# Fitting a helical minibinder to a Bacteroidota protein

The surface this binder covers combines a helix, neighbouring strands and their loops, with exposed phenylalanines among polar and charged side chains. It belongs to a Type I restriction enzyme R protein N-terminal domain-containing protein from Bacteroidota.

Target sequence: MQPLNYPSYPFRFKNRENKIYIFDVIRKKFVVLQPEEWVRQHVVHNLISDKNYPKAHINVEKQLLINNLKKRYDVVVFNPNGSIQILVECKSPDIKIDQVVFDQIARYNLLLKAKYLMVTNGLDHFFCSMDFERERYSFLTDIPAYSPG

Starting binder, 75 residues: MTEEEKEELERLKRKLEFIKNYLKSLGDLAPDMEKVDEAFEPLYEIEDPKEFKKKLEEAYKKIRELQEEKEKELQ

Computed backbone of the complex, before any changes:
């Protein structure tokens, strides 16, 4: 897999039947290694190792309800009270992050009310905080580190 | 400047272009784009990614102020 714009992490790999698998520390299982999964696993490790988010708050490929429709998100970080702190959209590294990608996650976030948004293809990272009263994003250089409270 | 630093700077500059395009796409809610361009222009000459990121934070603060100014005008 190509190097990403992230630190190196201690990934676990398994080679089986001509496929490479990567261990997902949140779902506690090996999953097929694909380009988007490579990005998703880097995001997970970044949140845990570099931002100190507890594993118990992090969900991967979480299905959420939006107006009674089910939608699956790449990574979701919850607050202890069950509200969403960070909502993450991962793309394969060969996909450019554009306005359409950003608008889609932002539109749904008006209902999900995540405090922070991250959109990344592993090379370009976009971080925002939400102002729900004005339906406006403030761009950030990074997601804040975990702060209990 | 290492190849890694060159690549990081290119990604940061692409981010500036993305942000300008997003702000412009807001139509009547778009901030004064001439002032946005002025806030971003000094960043294009920065050759240290750490300095770029520091100045980018300052630019983001300015952009938020410009967005607030536009919102007050529209009431």
């Amino acid at each position: 897999m190509q190097p990403l714009n992230y630190p190196s992490y201690p990934f676990r790999f398994k080679n089986r039947e001509n496929k490479i698998y990567i261990f997902d520390v949140i779902r506690k299982k090996f999953v097929v290694l694909q380009p988007e999964e490579w990005v998703r696993q880097h995001v997970v490790h970044n949140l845990i190792s570099d931002k100190n988010y507890p594993k118990a708050h992090i969900n991967v490929e979480k299905q959420l309800l939006i107006n009674n429709l089910k939608k699956r998100y790449d990574v979701v970080v919850f607050n202890p009270n069950g509200s969403i702190q960070i909502l993450v959209e991962c793309k394969s590294p060969d996909i450019k992050i554009d306005q359409v990608v950003f608008d889609q996650i932002a539109r749904y976030n008006l209902l999900l009310k995540a405090k922070y948004l991250m959109v990344t293809n592993g090379l370009d990272h976009f971080f925002c905080s939400m102002d729900f009263e004005r339906e406006r994003y403030s761009f950030l250089t990074d997601i804040p580190a975990y702060s209990p409270g | 400047m290492t190849e890694e630093e060159k690549e990081e700077l290119e990604r940061l500059k692409r981010k500036l272009e993305f942000i300008k395009n997003y702000l412009k796409s807001l139509g009547d809610l778009a901030p004064d784009m001439e002032k946005v361009d002025e806030a971003f222009e000094p960043l294009y000459e920065i050759e240290d990614p750490k300095e770029f990121k520091k100045k980018l934070e300052e630019a983001y603060k300015k952009i938020r102020e410009l967005q607030e100014e536009k919102e007050k005008e529209l009431q």

Binder helix 1 lies across target Phe102, Phe126 and Phe139, while helix 3 follows the target from Arg134 to Thr141. All structures and outcomes here are computed predictions, not measurements. Each design changes the template, meaning the best binder so far.

## L26E

Leu26, in binder helix 1, has no steady target contact. What does glutamate do there?

Result: Predicted affinity falls. The binder cannot be placed with confidence, and the contacts do not explain why.

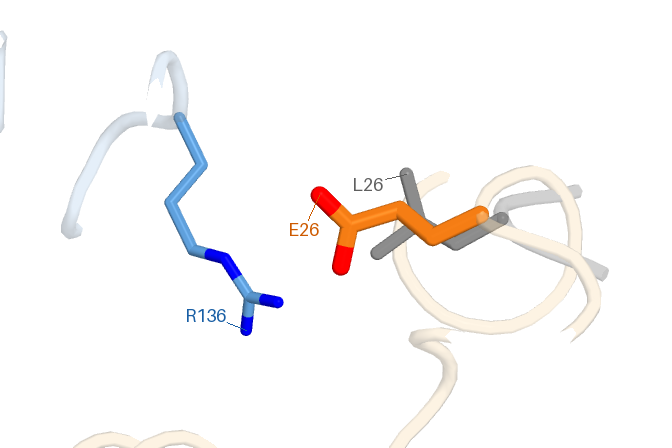
L26E near target Arg136, with the old side chain gray, the new one orange and target residues blue. Here and below, any dashes link polar atoms that lie close in one sampled model; the text follows the consensus of the predictions, so the two can differ.

## R14E/L26E/E71A

Binder Arg14 forms a salt bridge with target Asp124, and binder Glu71 with target Arg134 and Arg136. What if both change along with L26E?

Result: The combination is predicted to be beneficial and becomes the template. Glu14 pairs with target Lys96, while binder Arg11 takes up the bridge to Asp124. Glu26 rests against target Arg136, and Ala71 against Arg134. The rearranged charge pairs may help, though this design isolates no single change.

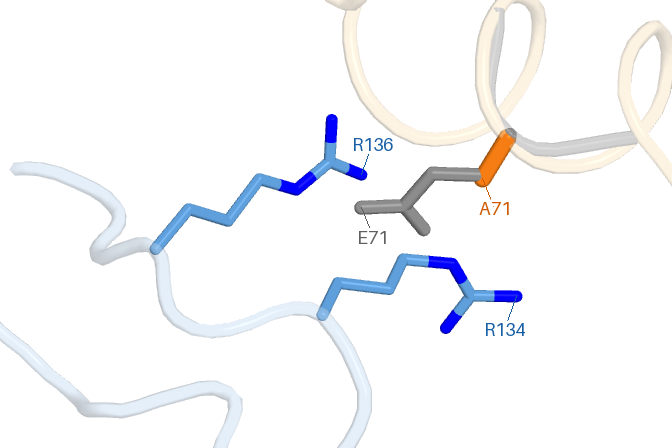
E71A beside target Arg134 and Arg136, with the old binder laid onto the new pose.

## Q67Y

Gln67, in binder helix 3, hydrogen-bonds with target Arg136, Ser138 and the backbone of Tyr137. How does tyrosine compare?

Result: The predicted effect is strongly negative, with no reliable binding pose. A bulky ring probably cannot reproduce the amide's hydrogen bonds along this strand.

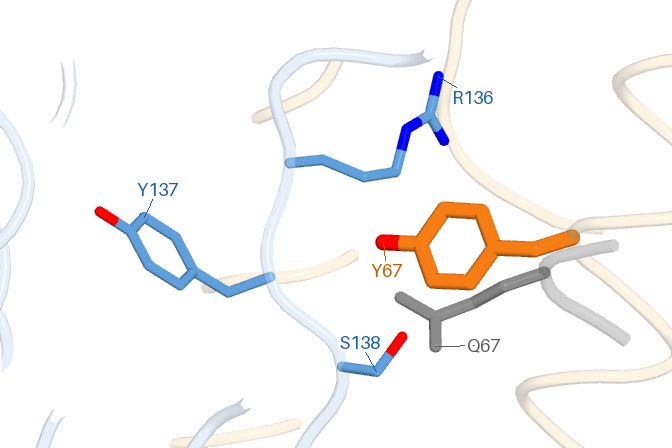
Q67Y with target Arg136, Tyr137 and Ser138.

## F18L/S25R/E57L

Binder Phe18 sits among target Asp98, Gln99, Phe102, Phe126 and Phe139. Ser25 hydrogen-bonds to target Gln99, and Glu57 touches target Thr141. What follows from replacing all three?

Result: The modelled interaction gets much weaker, and the binder's placement is uncertain. Altered packing at 18 or crowding by the long arginine could contribute, but the changes cannot be separated.

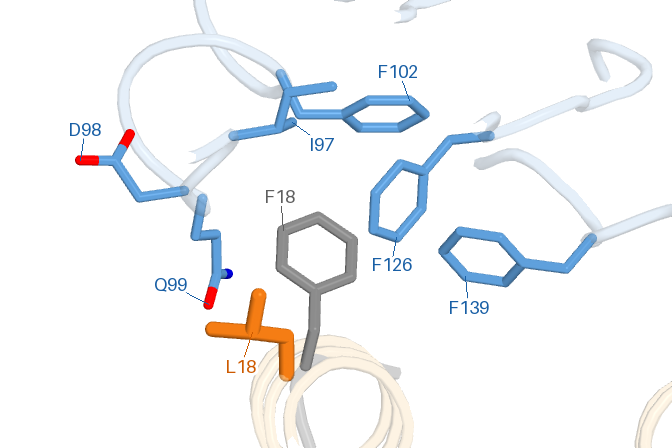
F18L laid onto the template's pose, near target Phe102, Phe126 and Phe139.

## F18A/Y60S/Q67Y

Binder Phe18 meets the target's phenylalanines, Tyr60 lies against target Phe139, Leu140 and Thr141, and Gln67 bonds to the strand. How do two smaller side chains fare alongside Q67Y?

Result: Predicted affinity falls steeply, and no dependable pose emerges. Q67Y is already damaging alone, and removing two rings probably strips away nonpolar packing too.

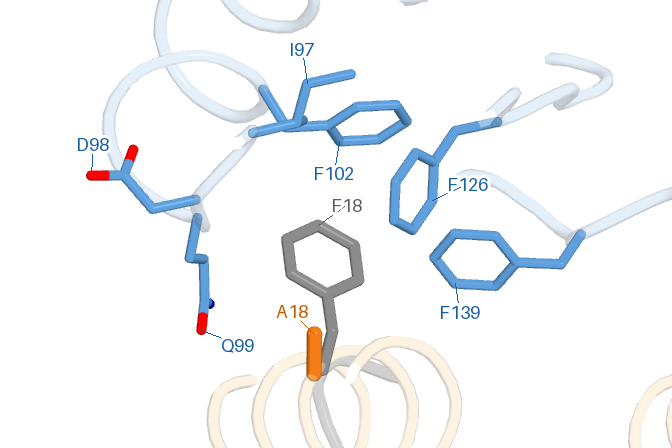
F18A overlaid on the template's pose, with target Phe102, Phe126 and Phe139.

## A71E

Binder Ala71 touches target Arg134. What happens when the original glutamate returns?

Result: The change is predicted to be deleterious. Glu71 forms a salt bridge with Arg134, but binder Tyr22 and Gln67 lose their hydrogen bonds to the target's Tyr137 backbone, and Gln67 loses its bond to target Ser138. The charge pair seems to come at the expense of fit along the strand.

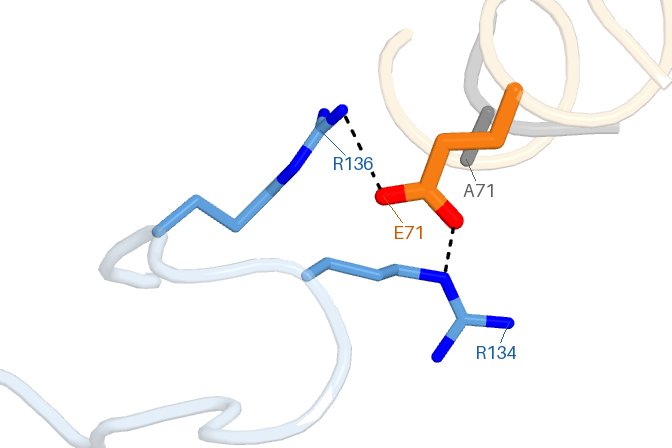
A71E facing target Arg134 and Arg136.

## I19L/A71M

Binder Ile19 contacts target Phe139, and Ala71 contacts target Arg134. What do other nonpolar side chains do here?

Result: The modelled interaction weakens greatly, leaving no trustworthy pose. Leucine's different branching or methionine's length may disturb the fit.

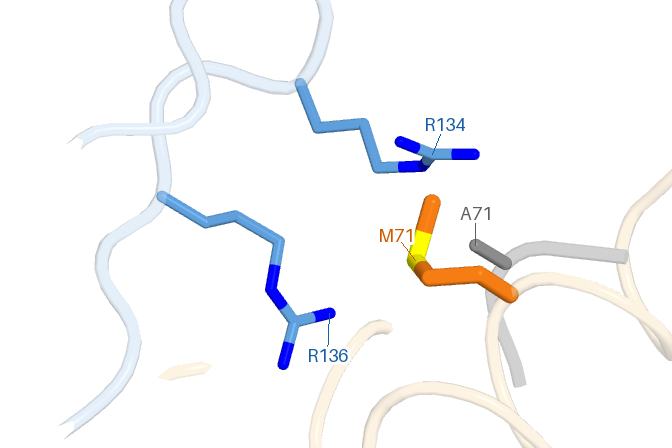
A71M beside target Arg134 and Arg136.

## R11N/Y60M/Q67T

Binder Arg11 touches target Leu123 and pairs with Asp124, while binder Tyr60 and Gln67 cover the target from Arg136 to Thr141. What is the effect of exchanging all three?

Result: The predicted effect is sharply negative, and the pose is unresolved. Losing a charge, a ring and glutamine's reach plausibly loosens both helices, though each change's share is unknown.

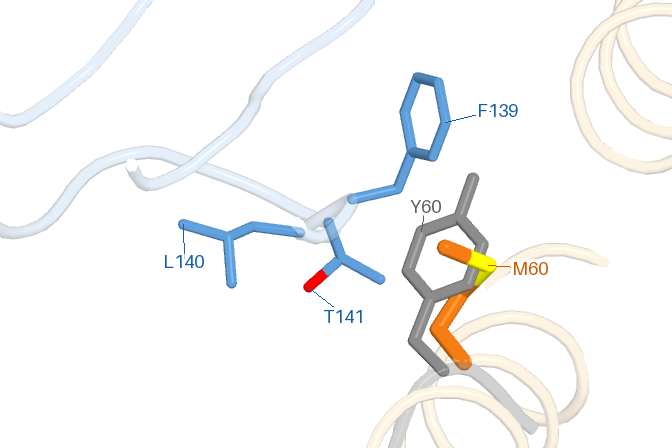
Y60M with target Phe139, Leu140 and Thr141.

## N21I/Y22L/K53D

Binder Tyr22 contacts target Tyr137 and Phe139, hydrogen-bonding to the former's backbone. Asn21 and Lys53 only graze target Gln99 and Asn5, respectively. How does the binder respond to these replacements?

Result: Predicted affinity falls, and the pose shifts. Ile21 meets target Asp98, Gln99 and Phe102, Leu22 meets target Phe102, Cys128 and Phe139, and Asp53 has no stable partner. Binder Arg11 loses its contacts, and binder Glu14 comes close to the like-charged target Asp124. These costs may outweigh the new packing.

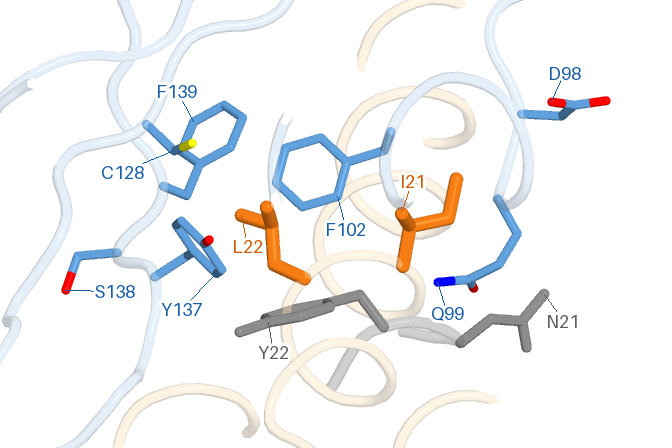
Y22L and N21I near target Gln99, Phe102, Cys128, Tyr137 and Phe139.

## F18I

Binder Phe18 touches target Asp98, Gln99 and the phenylalanine cluster. What does a smaller, β-branched side chain do in its place?

Result: Predicted affinity rises substantially, and this design becomes the template. Ile18 gives up target Phe139, keeps the other contacts and adds a backbone hydrogen bond with Gln99. Binder Asn21 now also bonds to Gln99, and binder Tyr22 reaches target Phe102. The compact side chain probably lets helix 1 settle against the target's helix.

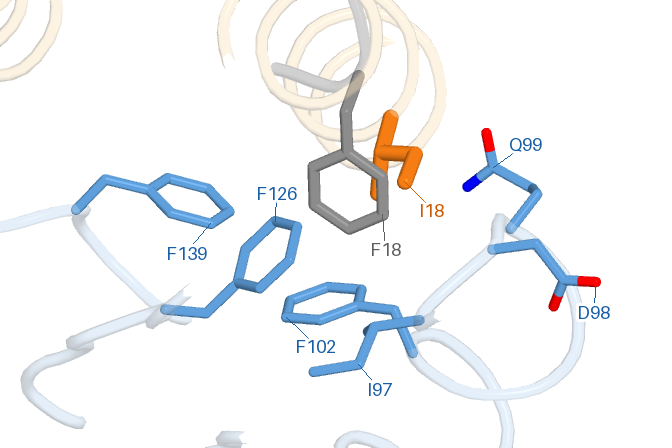
F18I among target Asp98, Gln99, Phe102, Phe126 and Phe139.

## I18Y

Binder Ile18 now nestles against target Asp98, Gln99, Phe102 and Phe126. How does tyrosine fare there?

Result: It is predicted to be highly deleterious, with no convincing placement. Since phenylalanine also trails isoleucine, a ring may be too bulky, and the hydroxyl may be hard to bury.

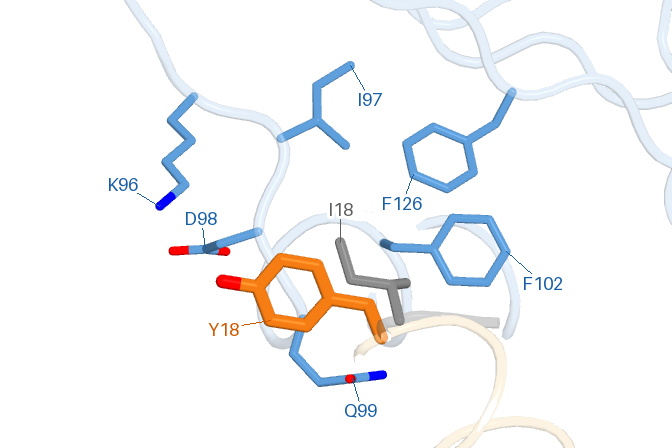
I18Y laid onto the template's pose, near target Asp98, Gln99, Phe102 and Phe126.

## I18Y/N21S/L29E

Binder Ile18 and Asn21 both bond to target Gln99, and Leu29, in a binder loop, brushes target Arg134 and Arg136. What if all three change together?

Result: The modelled interaction gets far weaker, without a well-defined pose. I18Y could account for this alone, so little can be inferred about the other changes.

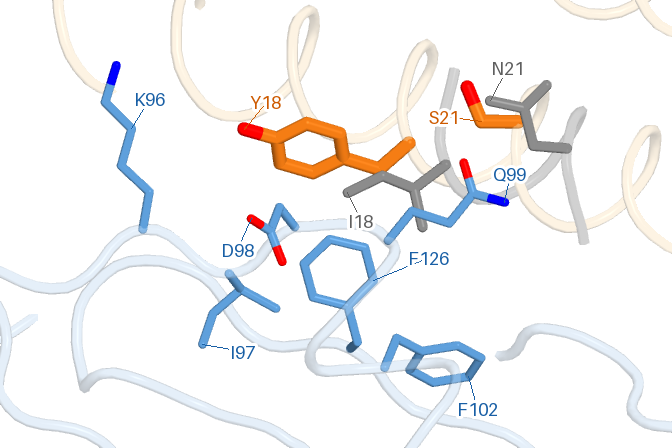
I18Y and N21S with target Asp98, Gln99, Phe102 and Phe126.

## E26Q/R64D

In this template, binder Glu26 lightly touches target Glu135 and Arg136. Binder Arg64 lies on target Ser138 and Leu140 and hydrogen-bonds to the Phe139 backbone. What comes of neutralising one charge and reversing the other?

Result: Predicted affinity falls markedly. Gln26 just reaches target Asp103, and Asp64 bonds only to Ser138. Although binder Glu68 gains a salt bridge with target Arg136, helix 1 loses the contacts of Ile18, Asn21 and Tyr22 that respectively pack against target Phe102 and hydrogen-bond to Gln99 and Tyr137. Aspartate may be too short to stand in for arginine, but E26Q could also contribute.

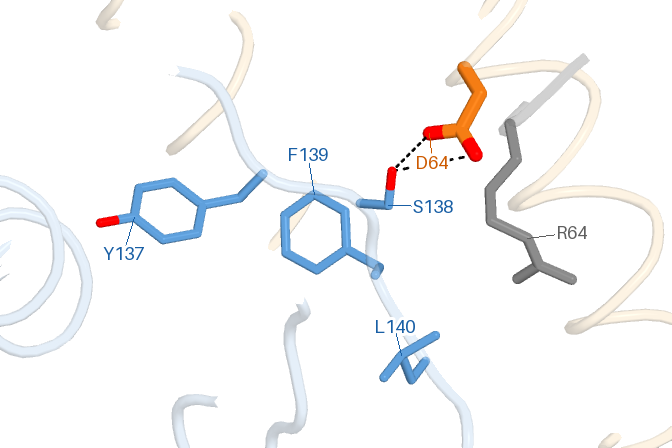
R64D along target Tyr137, Ser138, Phe139 and Leu140.

## E68R

Glu68, in binder helix 3, forms a salt bridge with target Arg134. What does the opposite charge do?

Result: The predicted effect is large and negative, and the binder cannot be reliably positioned. Repulsion from target Arg134 and Arg136 is the likely cause.

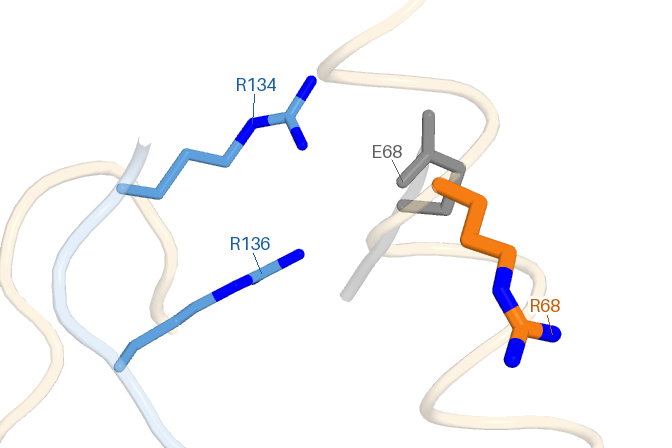
E68R overlaid on the template's pose, beside target Arg134 and Arg136.

## I19V/L29E

Binder Ile19 rests on target Phe139, and Leu29 skims target Arg134 and Arg136. How do valine and glutamate compare?

Result: The modelled interaction gets stronger, and both changes enter the template. Val19 keeps the Phe139 contact, Glu29 makes a backbone hydrogen bond with Arg136, and binder Leu56 meets target Thr141, though binder Tyr22 lets go of target Tyr137. An acid may suit this basic patch and valine may ease packing, but neither is tested alone.

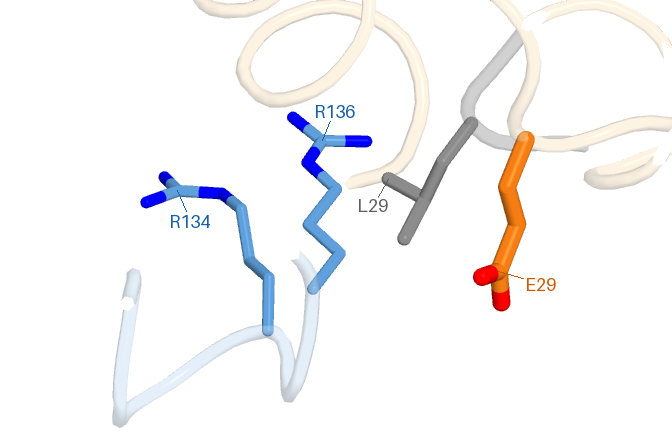
L29E near target Arg134 and Arg136.

## L56V/A71Q

On binder helix 3, Leu56 touches target Thr141 and Ala71 touches target Arg134. What if the first shrinks and the second grows?

Result: The pair is predicted to be strongly deleterious. Val56 scarcely reaches Thr141, Gln71 stays on Arg134, and binder Tyr22 regains target Tyr137. These modest differences do not explain so large a drop.

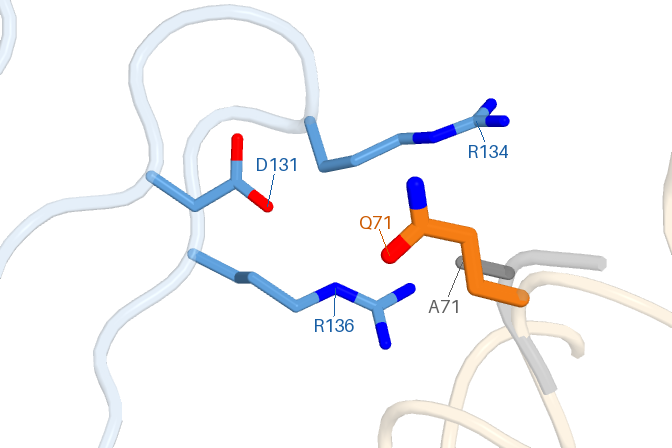
A71Q with target Asp131, Arg134 and Arg136.

## What this target wants from a binder

The best design carries R14E/F18I/I19V/L26E/L29E/E71A, and its modelled interaction is far stronger than the starting binder's, with a confidently predicted interface.

Final sequence: MTEEEKEELERLKEKLEIVKNYLKSEGDEAPDMEKVDEAFEPLYEIEDPKEFKKKLEEAYKKIRELQEEKAKELQ

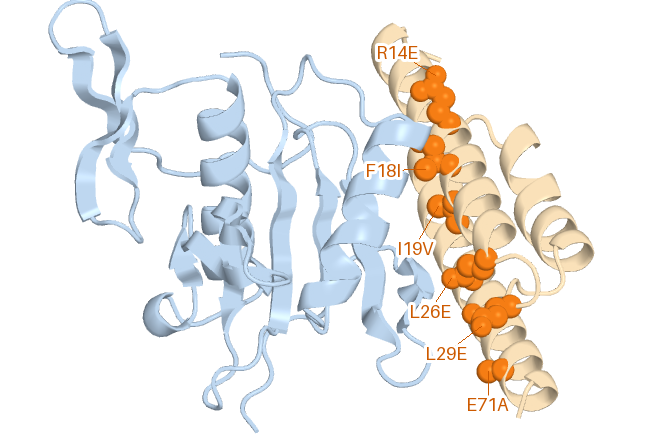
The final complex, with the target pale blue, the binder pale orange and side chains that differ from the start as orange spheres.

On binder helix 1, the predictions favor compact nonpolar side chains against the target's phenylalanines. Isoleucine at 18 is the clearest case, with Val19 and Tyr22 packing alongside and Asn21 bonding to target Gln99. Nearby, binder Arg11 and Glu14 pair with target Asp124 and Lys96.

On helix 3, they favor glutamine at 67 to hydrogen-bond along the target strand. Binder Tyr60 and Arg64 also cover that strand, though they are only varied in combination with other changes. Around target Arg134 and Arg136, the favored binder has glutamate at 68 and, on less direct evidence, at 26 and 29, but a small alanine at 71.

The predictions argue against aromatic rings at 18 or 67, a positive charge at 68 and probably longer side chains at 71, where even an added salt bridge comes with lower predicted affinity.